# Antibody variants against a NIPSNAP domain protein

The target is a NIPSNAP domain-containing protein from Nonomuraea.

Target sequence: MAAIAATPFVLMYAAAMAPQWITDHRLASLENRALKHPLPPGTTFGGSEPQGPVTGDSGDCWAGFAFSLRTERPPEEIKRYYEAAPFMRTDAHFFELSVSALQESADHVSVAVDTISSGTGDLRCW

Starting antibody Fv: VH: QVQLVQSGAEVKKPGASVKVSCKASGYTFTDYEIHWVRQAPGQGLEWMGYIDPEDGYTKYNEKFRGKATMTSDTSASTAYMELSSLRSDDTAVYYCARFGDQTPGLAYWGQGTTVTVSS VL: DIVMTQSPSTLSASVGDRVTITCKASQGIFFILAWYQQKPGKAPKLLISDATTLQSGVPSRFSGSGSGTEFTLTISSLQPDDFATYFCQQFDDTPWTFGQGTKLEIK

A model of the two together, with the target as the first chain:
Amino acid sequence: MAAIAATPFVLMYAAAMAPQWITDHRLASLENRALKHPLPPGTTFGGSEPQGPVTGDSGDCWAGFAFSLRTERPPEEIKRYYEAAPFMRTDAHFFELSVSALQESADHVSVAVDTISSGTGDLRCW
Amino acid sequence: QVQLVQSGAEVKKPGASVKVSCKASGYTFTDYEIHWVRQAPGQGLEWMGYIDPEDGYTKYNEKFRGKATMTSDTSASTAYMELSSLRSDDTAVYYCARFGDQTPGLAYWGQGTTVTVSS
Amino acid sequence: DIVMTQSPSTLSASVGDRVTITCKASQGIFFILAWYQQKPGKAPKLLISDATTLQSGVPSRFSGSGSGTEFTLTISSLQPDDFATYFCQQFDDTPWTFGQGTKLEIK
């Protein structure tokens, strides 16, 4: 009877990758909350973009996501609206969060949420 | 139809604790924060904080940090708020509430839970 | 904390009157403000979100205006059902503070 020798290797791989999976989960959860947040008045959803890569330096992770809004409201109002939202959480998971809003076209504004976290153990951030 | 149903009225002695429940129905519980709002007798409304049932994240009004503890049970679609070390000035009606589907205002409210603290 | 100051604290009016309630923020909050109606023994009811957006099922005699620091709730022709206490709330910065309330009484 042969014992499966792969179990210690699978556990070591999972332990090494767990910080990356946690980072991805936290970012996905934040994006989901942001996309479900009520839209500003006179605004419809214009689509989301694929998340960019998680990157970093010295254990600080940088990540973010963006979505487009069809609106006639100026970017300054859109930025403030999302800055006030409950999903903007600067505590145990993210020590910095920021929102930017840019005019994409005459009736579209792009909203980007950028995050910084530290001490995660995620190897992509080294 | 979104509905928030709170637990019944409570009468407590000073120093005790109380746990108020807020059972949600008619929507996906983990999609929206549950806010807690307090109203002392004859007084205005005070926002106490919220819990995000998705991951248990909480944000407290600093006035109630250490007094209130907000939790949730996703399998029961129920949010909880525990008040500790009760004092007579904790006597109030406590509401749970949720944002509207398309606006950030609190559109859905529980019926309120009266907590009375008397010696 | 952002202080929300309502005026007047109490307002007496007759059915058919046009009434105006003002809410002033201690700092700019853009349009991130809601108005509520509360009757004795009941939970608050959201009337207006984002300063001007009338909620579904709220009569069109209710309207909101303002931005920045000064906001107004207007009832164009007061009805018997409108005698209640009214609150504003800001959602610009935590804690999400309420105004102290305006009690609208029958004259």

Every structure and binding outcome here is a prediction, with no affinity measurement behind it.

## The contacts around R89, R80 and R33

The first mutant, HC Y57R, comes out behind the starting design in the prediction. (HC and LC mark the antibody's heavy and light chains, each numbered sequentially; unmarked residues are the target's.) In CDR-H2, HC Y57 rests against R89 and D91. An arginine might be repelled by R89, although the mutant cannot be placed reliably. The start remains the reference, the best design so far.

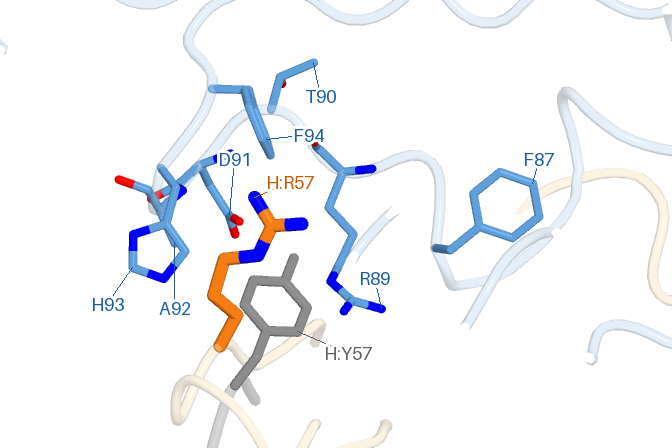
HC Y57R near R89 and D91, with the old side chain gray, the new one orange and target residues blue. Dashes in these pictures mark polar contacts in a single prediction; the text follows the consensus of the predictions, so the two can differ.

LC F30Y draws level with the reference and is not kept. This CDR-L1 phenylalanine lies against E77 and R80. Tyrosine retains only R80, while LC D92 gains a backbone hydrogen bond to that arginine, so loss and gain may cancel.

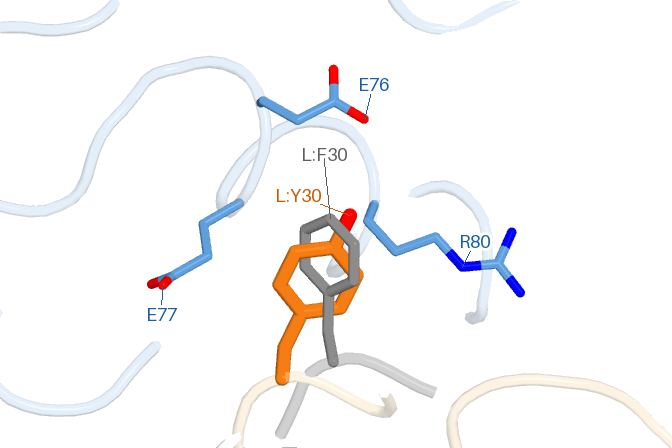
LC F30Y beside E77 and R80.

Combining HC E33W with LC F30Y is strongly disfavored by the calculation. HC E33, in CDR-H1, forms a salt bridge with R33 and contacts P86, whereas the mutant has no dependable pose. Since LC F30Y alone is neutral, the likely cause is replacing that acid with a bulky, uncharged ring.

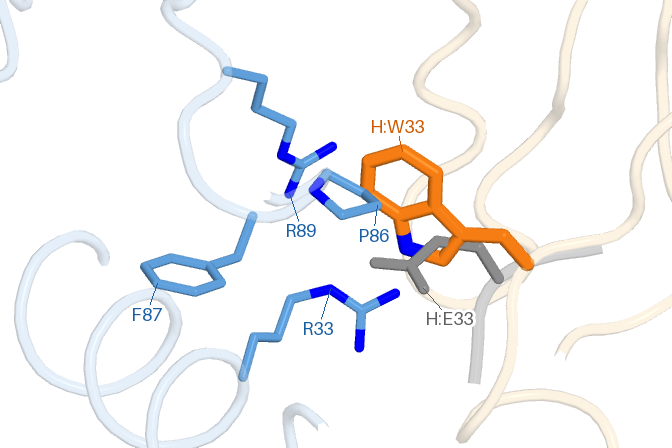
HC E33W among R33, P86, F87 and R89.

HC E54L with HC Y57A falls behind in the prediction. HC E54 only grazes S29 and R33, while alanine removes the ring that meets R89 and D91. That loss seems the larger one, but the new contacts are uncertain and neither mutation is tested alone.

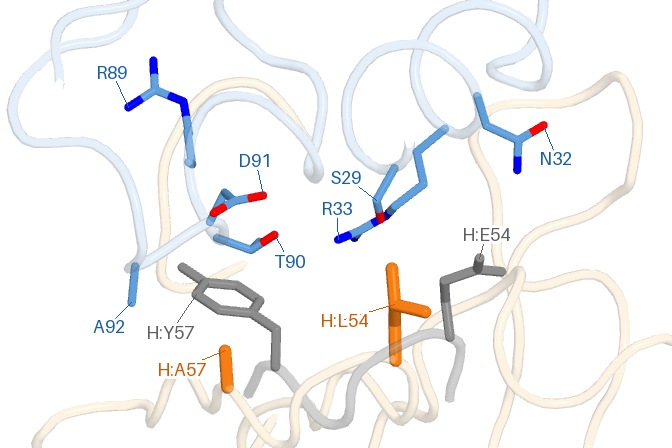
HC E54L and HC Y57A with S29, R33, R89 and D91.

The calculation disfavors HC D31Y paired with HC D52Y. In the reference, HC D31 forms a salt bridge with K36, and HC D52 does so with R33 and R89. Tyrosines cannot supply those charges, which may explain why no clear pose emerges.

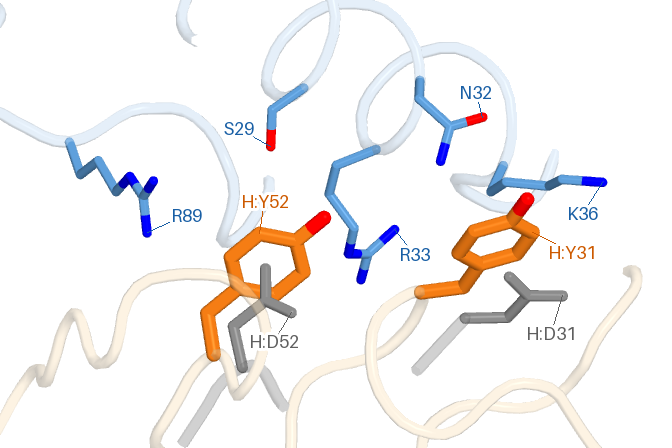
HC D31Y and HC D52Y near R33, K36 and R89.

HC D31E comes out behind in the prediction. The aspartate pairs with K36 and makes a backbone hydrogen bond to R33. Glutamate keeps the charge and adds one methylene, yet the complex becomes uncertain, suggesting that side-chain length matters here.

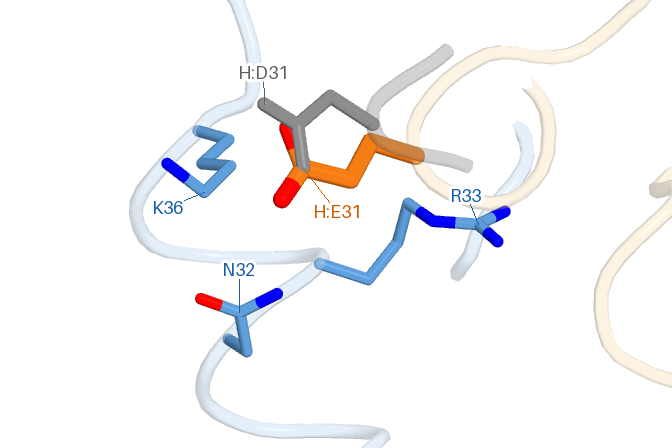
HC D31E beside N32, R33 and K36.

HC D31Y together with LC F31Y is disfavored by the calculation. One mutation removes the acid facing K36, and the other adds a hydroxyl to a ring nestled against P41, E77 and Y81. With no reliable structure, either could be responsible.

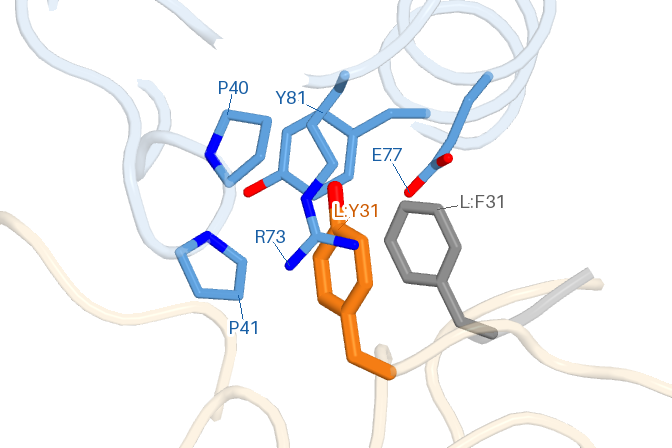
LC F31Y among P41, E77 and Y81.

## CDR-H3 and the neighboring loops

HC T30K with HC F99Y comes out ahead in the prediction, and both mutations enter the reference. HC K30 preserves the threonine's backbone hydrogen bond to R33. In CDR-H3, HC Y99 gives up the phenylalanine's contact with P86 and just brushes H37. Elsewhere, HC P104 settles against Y81, and HC D31 loses its close packing with K36 but keeps the salt bridge. The benefit may come from a resettled loop, though neither mutation can be credited individually.

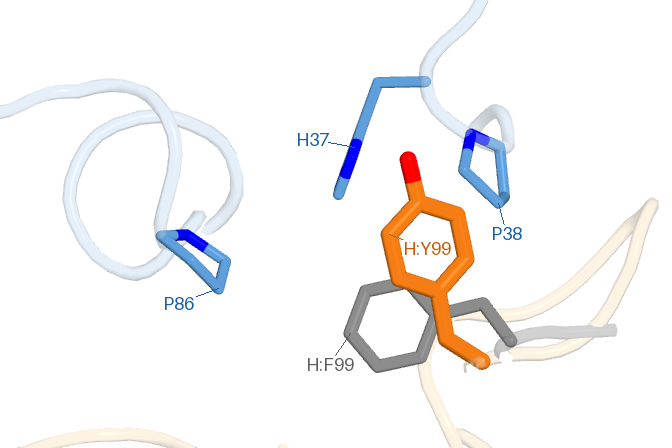
HC F99Y near H37, P38 and P86.

On its own, LC F31Y lands far behind the new reference in the prediction. The phenylalanine is surrounded by P41, R73, E77 and Y81, and the tyrosine mutant finds no convincing placement. This pocket may lack room for a hydroxyl, or may bury it without a hydrogen-bond partner.

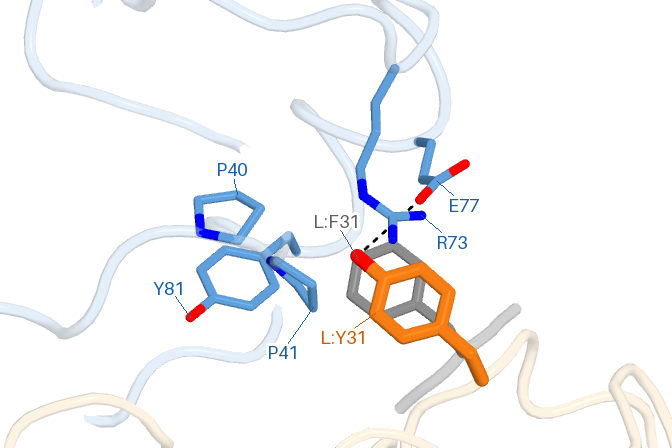
LC F31Y with P40, P41, R73, E77 and Y81.

The calculation disfavors HC D31N. Asparagine keeps the backbone hydrogen bond to R33 but loses the K36 salt bridge, and LC W96 also loses contact with P86. Because asparagine is nearly the same size as aspartate, this comparison suggests that the charge itself is valuable.

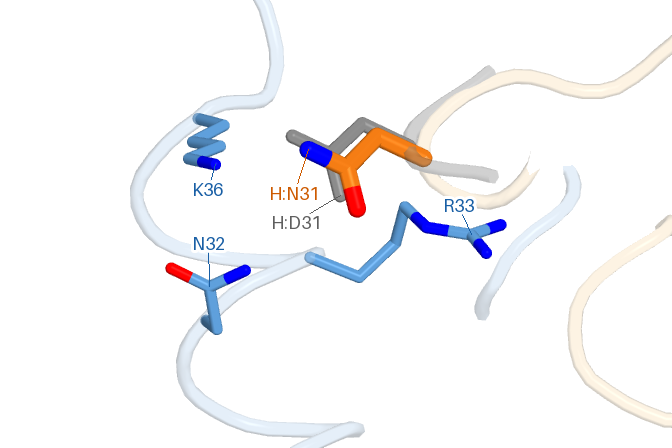
HC D31N next to R33 and K36.

HC Y50V plus LC F31D comes out far behind in the prediction. HC Y50 lies against P86 and hydrogen-bonds to its backbone, a double role that valine cannot fill. Aspartate, meanwhile, would put a negative charge near E77 in place of a ring. Both could hurt, but the mutant's geometry is unresolved.

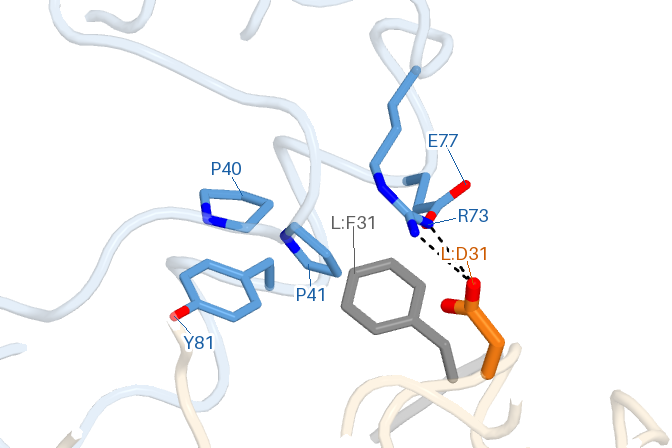
LC F31D near P41, R73, E77 and Y81.

HC E54T with HC T103W roughly ties with the reference, and neither is carried forward. Where HC T103 hardly reaches P38, tryptophan spreads across H37, P38, Y81, A84, A85 and P86 and adds a backbone hydrogen bond to Y81. However, HC T54 loses the glutamate's hydrogen bond to S29. R33 also loses its salt bridge with HC E33 and its backbone hydrogen bonds with HC K30 and HC D31. New packing in one place appears to be offset by lost polar contacts in another.

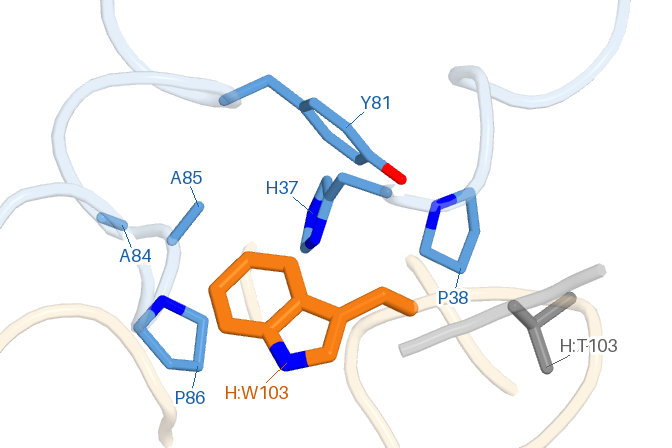
HC T103W with H37, P38, Y81, A84, A85 and P86.

HC G100V combined with LC F31Y is heavily disfavored by the calculation. HC G100 only skims P38, and the mutant's contacts cannot be assigned. Valine could restrict the loop, but LC F31Y alone already carries a large penalty, so this says little about the glycine.

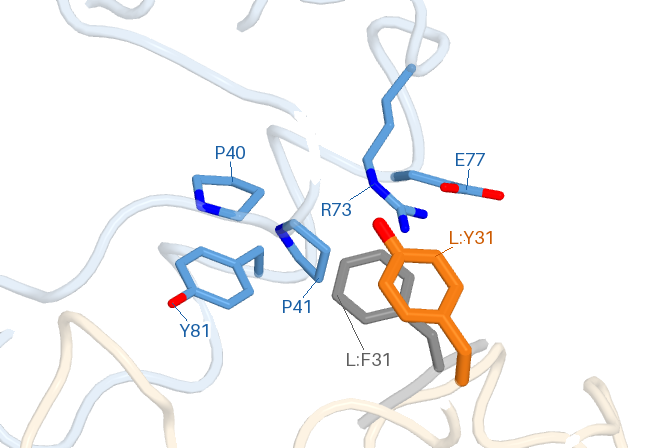
LC F31Y, laid onto the reference pose, near P41, E77 and Y81.

The prediction puts HC D31Y with HC E33L far behind. These acids pair with K36 and R33 respectively, and in this reference HC E33 also hydrogen-bonds to the F87 backbone. No trustworthy pose remains, plausibly because neither replacement complements a positive charge.

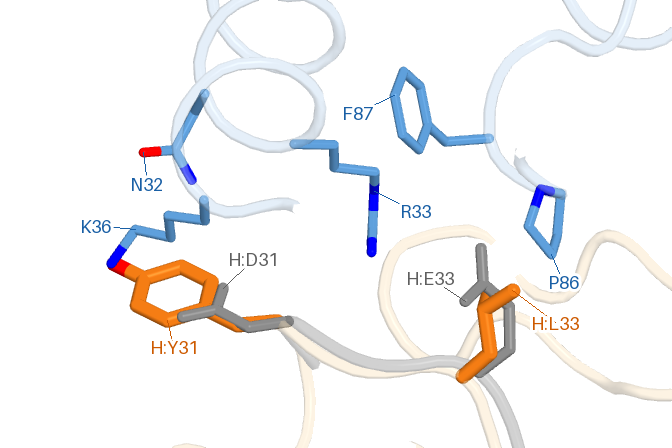
HC E33L and HC D31Y with R33, K36, P86 and F87.

HC D31H with HC Y99L is strongly disfavored by the calculation. Histidine removes the negative charge facing K36, while leucine replaces a ring in only slight contact with H37. The other results at HC D31 cast suspicion on histidine, but the pose is uncertain and leucine may contribute.

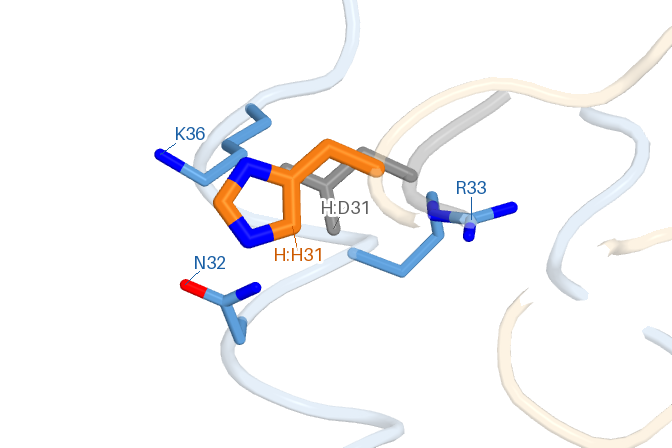
HC D31H beside N32, R33 and K36.

## The surface around R80, Y81 and P38

LC I32F is favored by the calculation and joins the reference. The CDR-L1 isoleucine makes only glancing contact with R80, Y81 and A84, whereas phenylalanine sits firmly against R80 and Y81. The longer, flat side chain probably fills a gap, and aromatic rings pack well with both arginine and tyrosine.

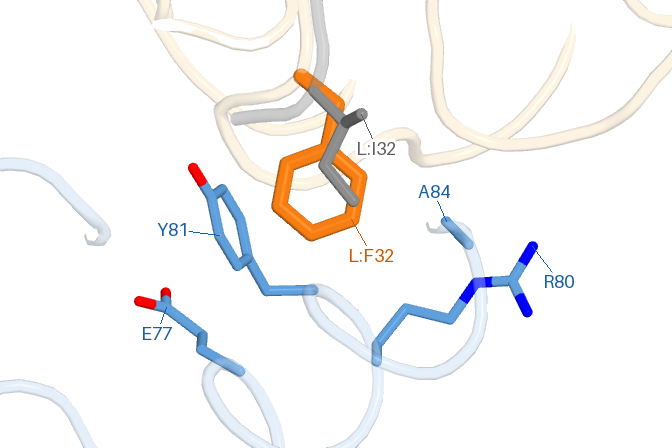
LC I32F near R80, Y81 and A84.

HC Y99I with HC D101L comes out ahead in the prediction, and both are kept. In the current reference HC Y99 rests on P38, as does the isoleucine replacing it. HC L101, like the aspartate, merely brushes P38. The contacts therefore do not explain the gain. A less polar loop may suit this proline, but the two mutations are not tested separately.

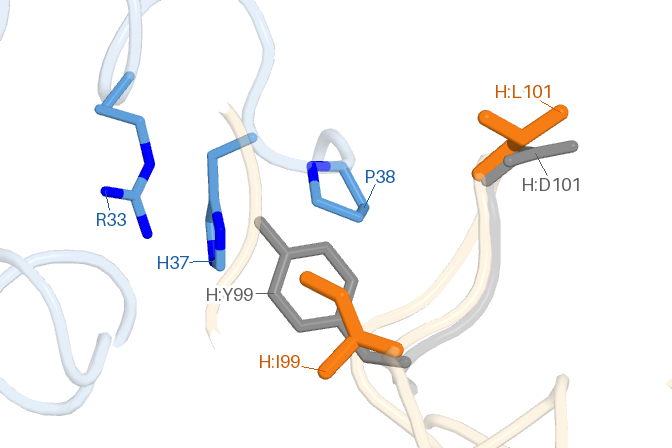
HC Y99I and HC D101L with R33, H37 and P38.

## The whole interface

The best design carries HC T30K, HC F99I, HC D101L and LC I32F relative to the start. It comes out far ahead of the start in the prediction, with a confidently modelled interface.

Final sequence: VH: QVQLVQSGAEVKKPGASVKVSCKASGYTFKDYEIHWVRQAPGQGLEWMGYIDPEDGYTKYNEKFRGKATMTSDTSASTAYMELSSLRSDDTAVYYCARIGLQTPGLAYWGQGTTVTVSS VL: DIVMTQSPSTLSASVGDRVTITCKASQGIFFFLAWYQQKPGKAPKLLISDATTLQSGVPSRFSGSGSGTEFTLTISSLQPDDFATYFCQQFDDTPWTFGQGTKLEIK

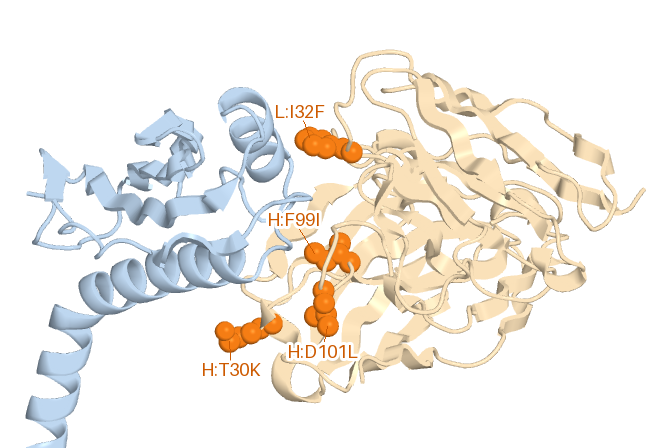
The final complex, with the target pale blue, the binder pale orange and side chains that differ from the start as orange spheres.

The predictions favor acids facing the target's R33, K36 and R89, supplied by HC D31, HC E33, HC D52 and HC D55. The evidence is clearest at HC D31, where both charge and short length seem to matter. Nearby, they favor keeping HC Y50 against P86 and HC Y57 against R89.

Around P41, R80 and Y81, the calculation prefers aromatic rings, particularly LC F31 and LC F32, while LC position 30 accepts either phenylalanine or tyrosine. Beside P38, it favors the aliphatic pair HC I99 and HC L101.

The predictions argue against replacing the salt-bridging acids, adding a hydroxyl to LC F31 or putting arginine at HC position 57. They also show no reward for extra packing when it comes with the loss of polar contacts to R33 and S29.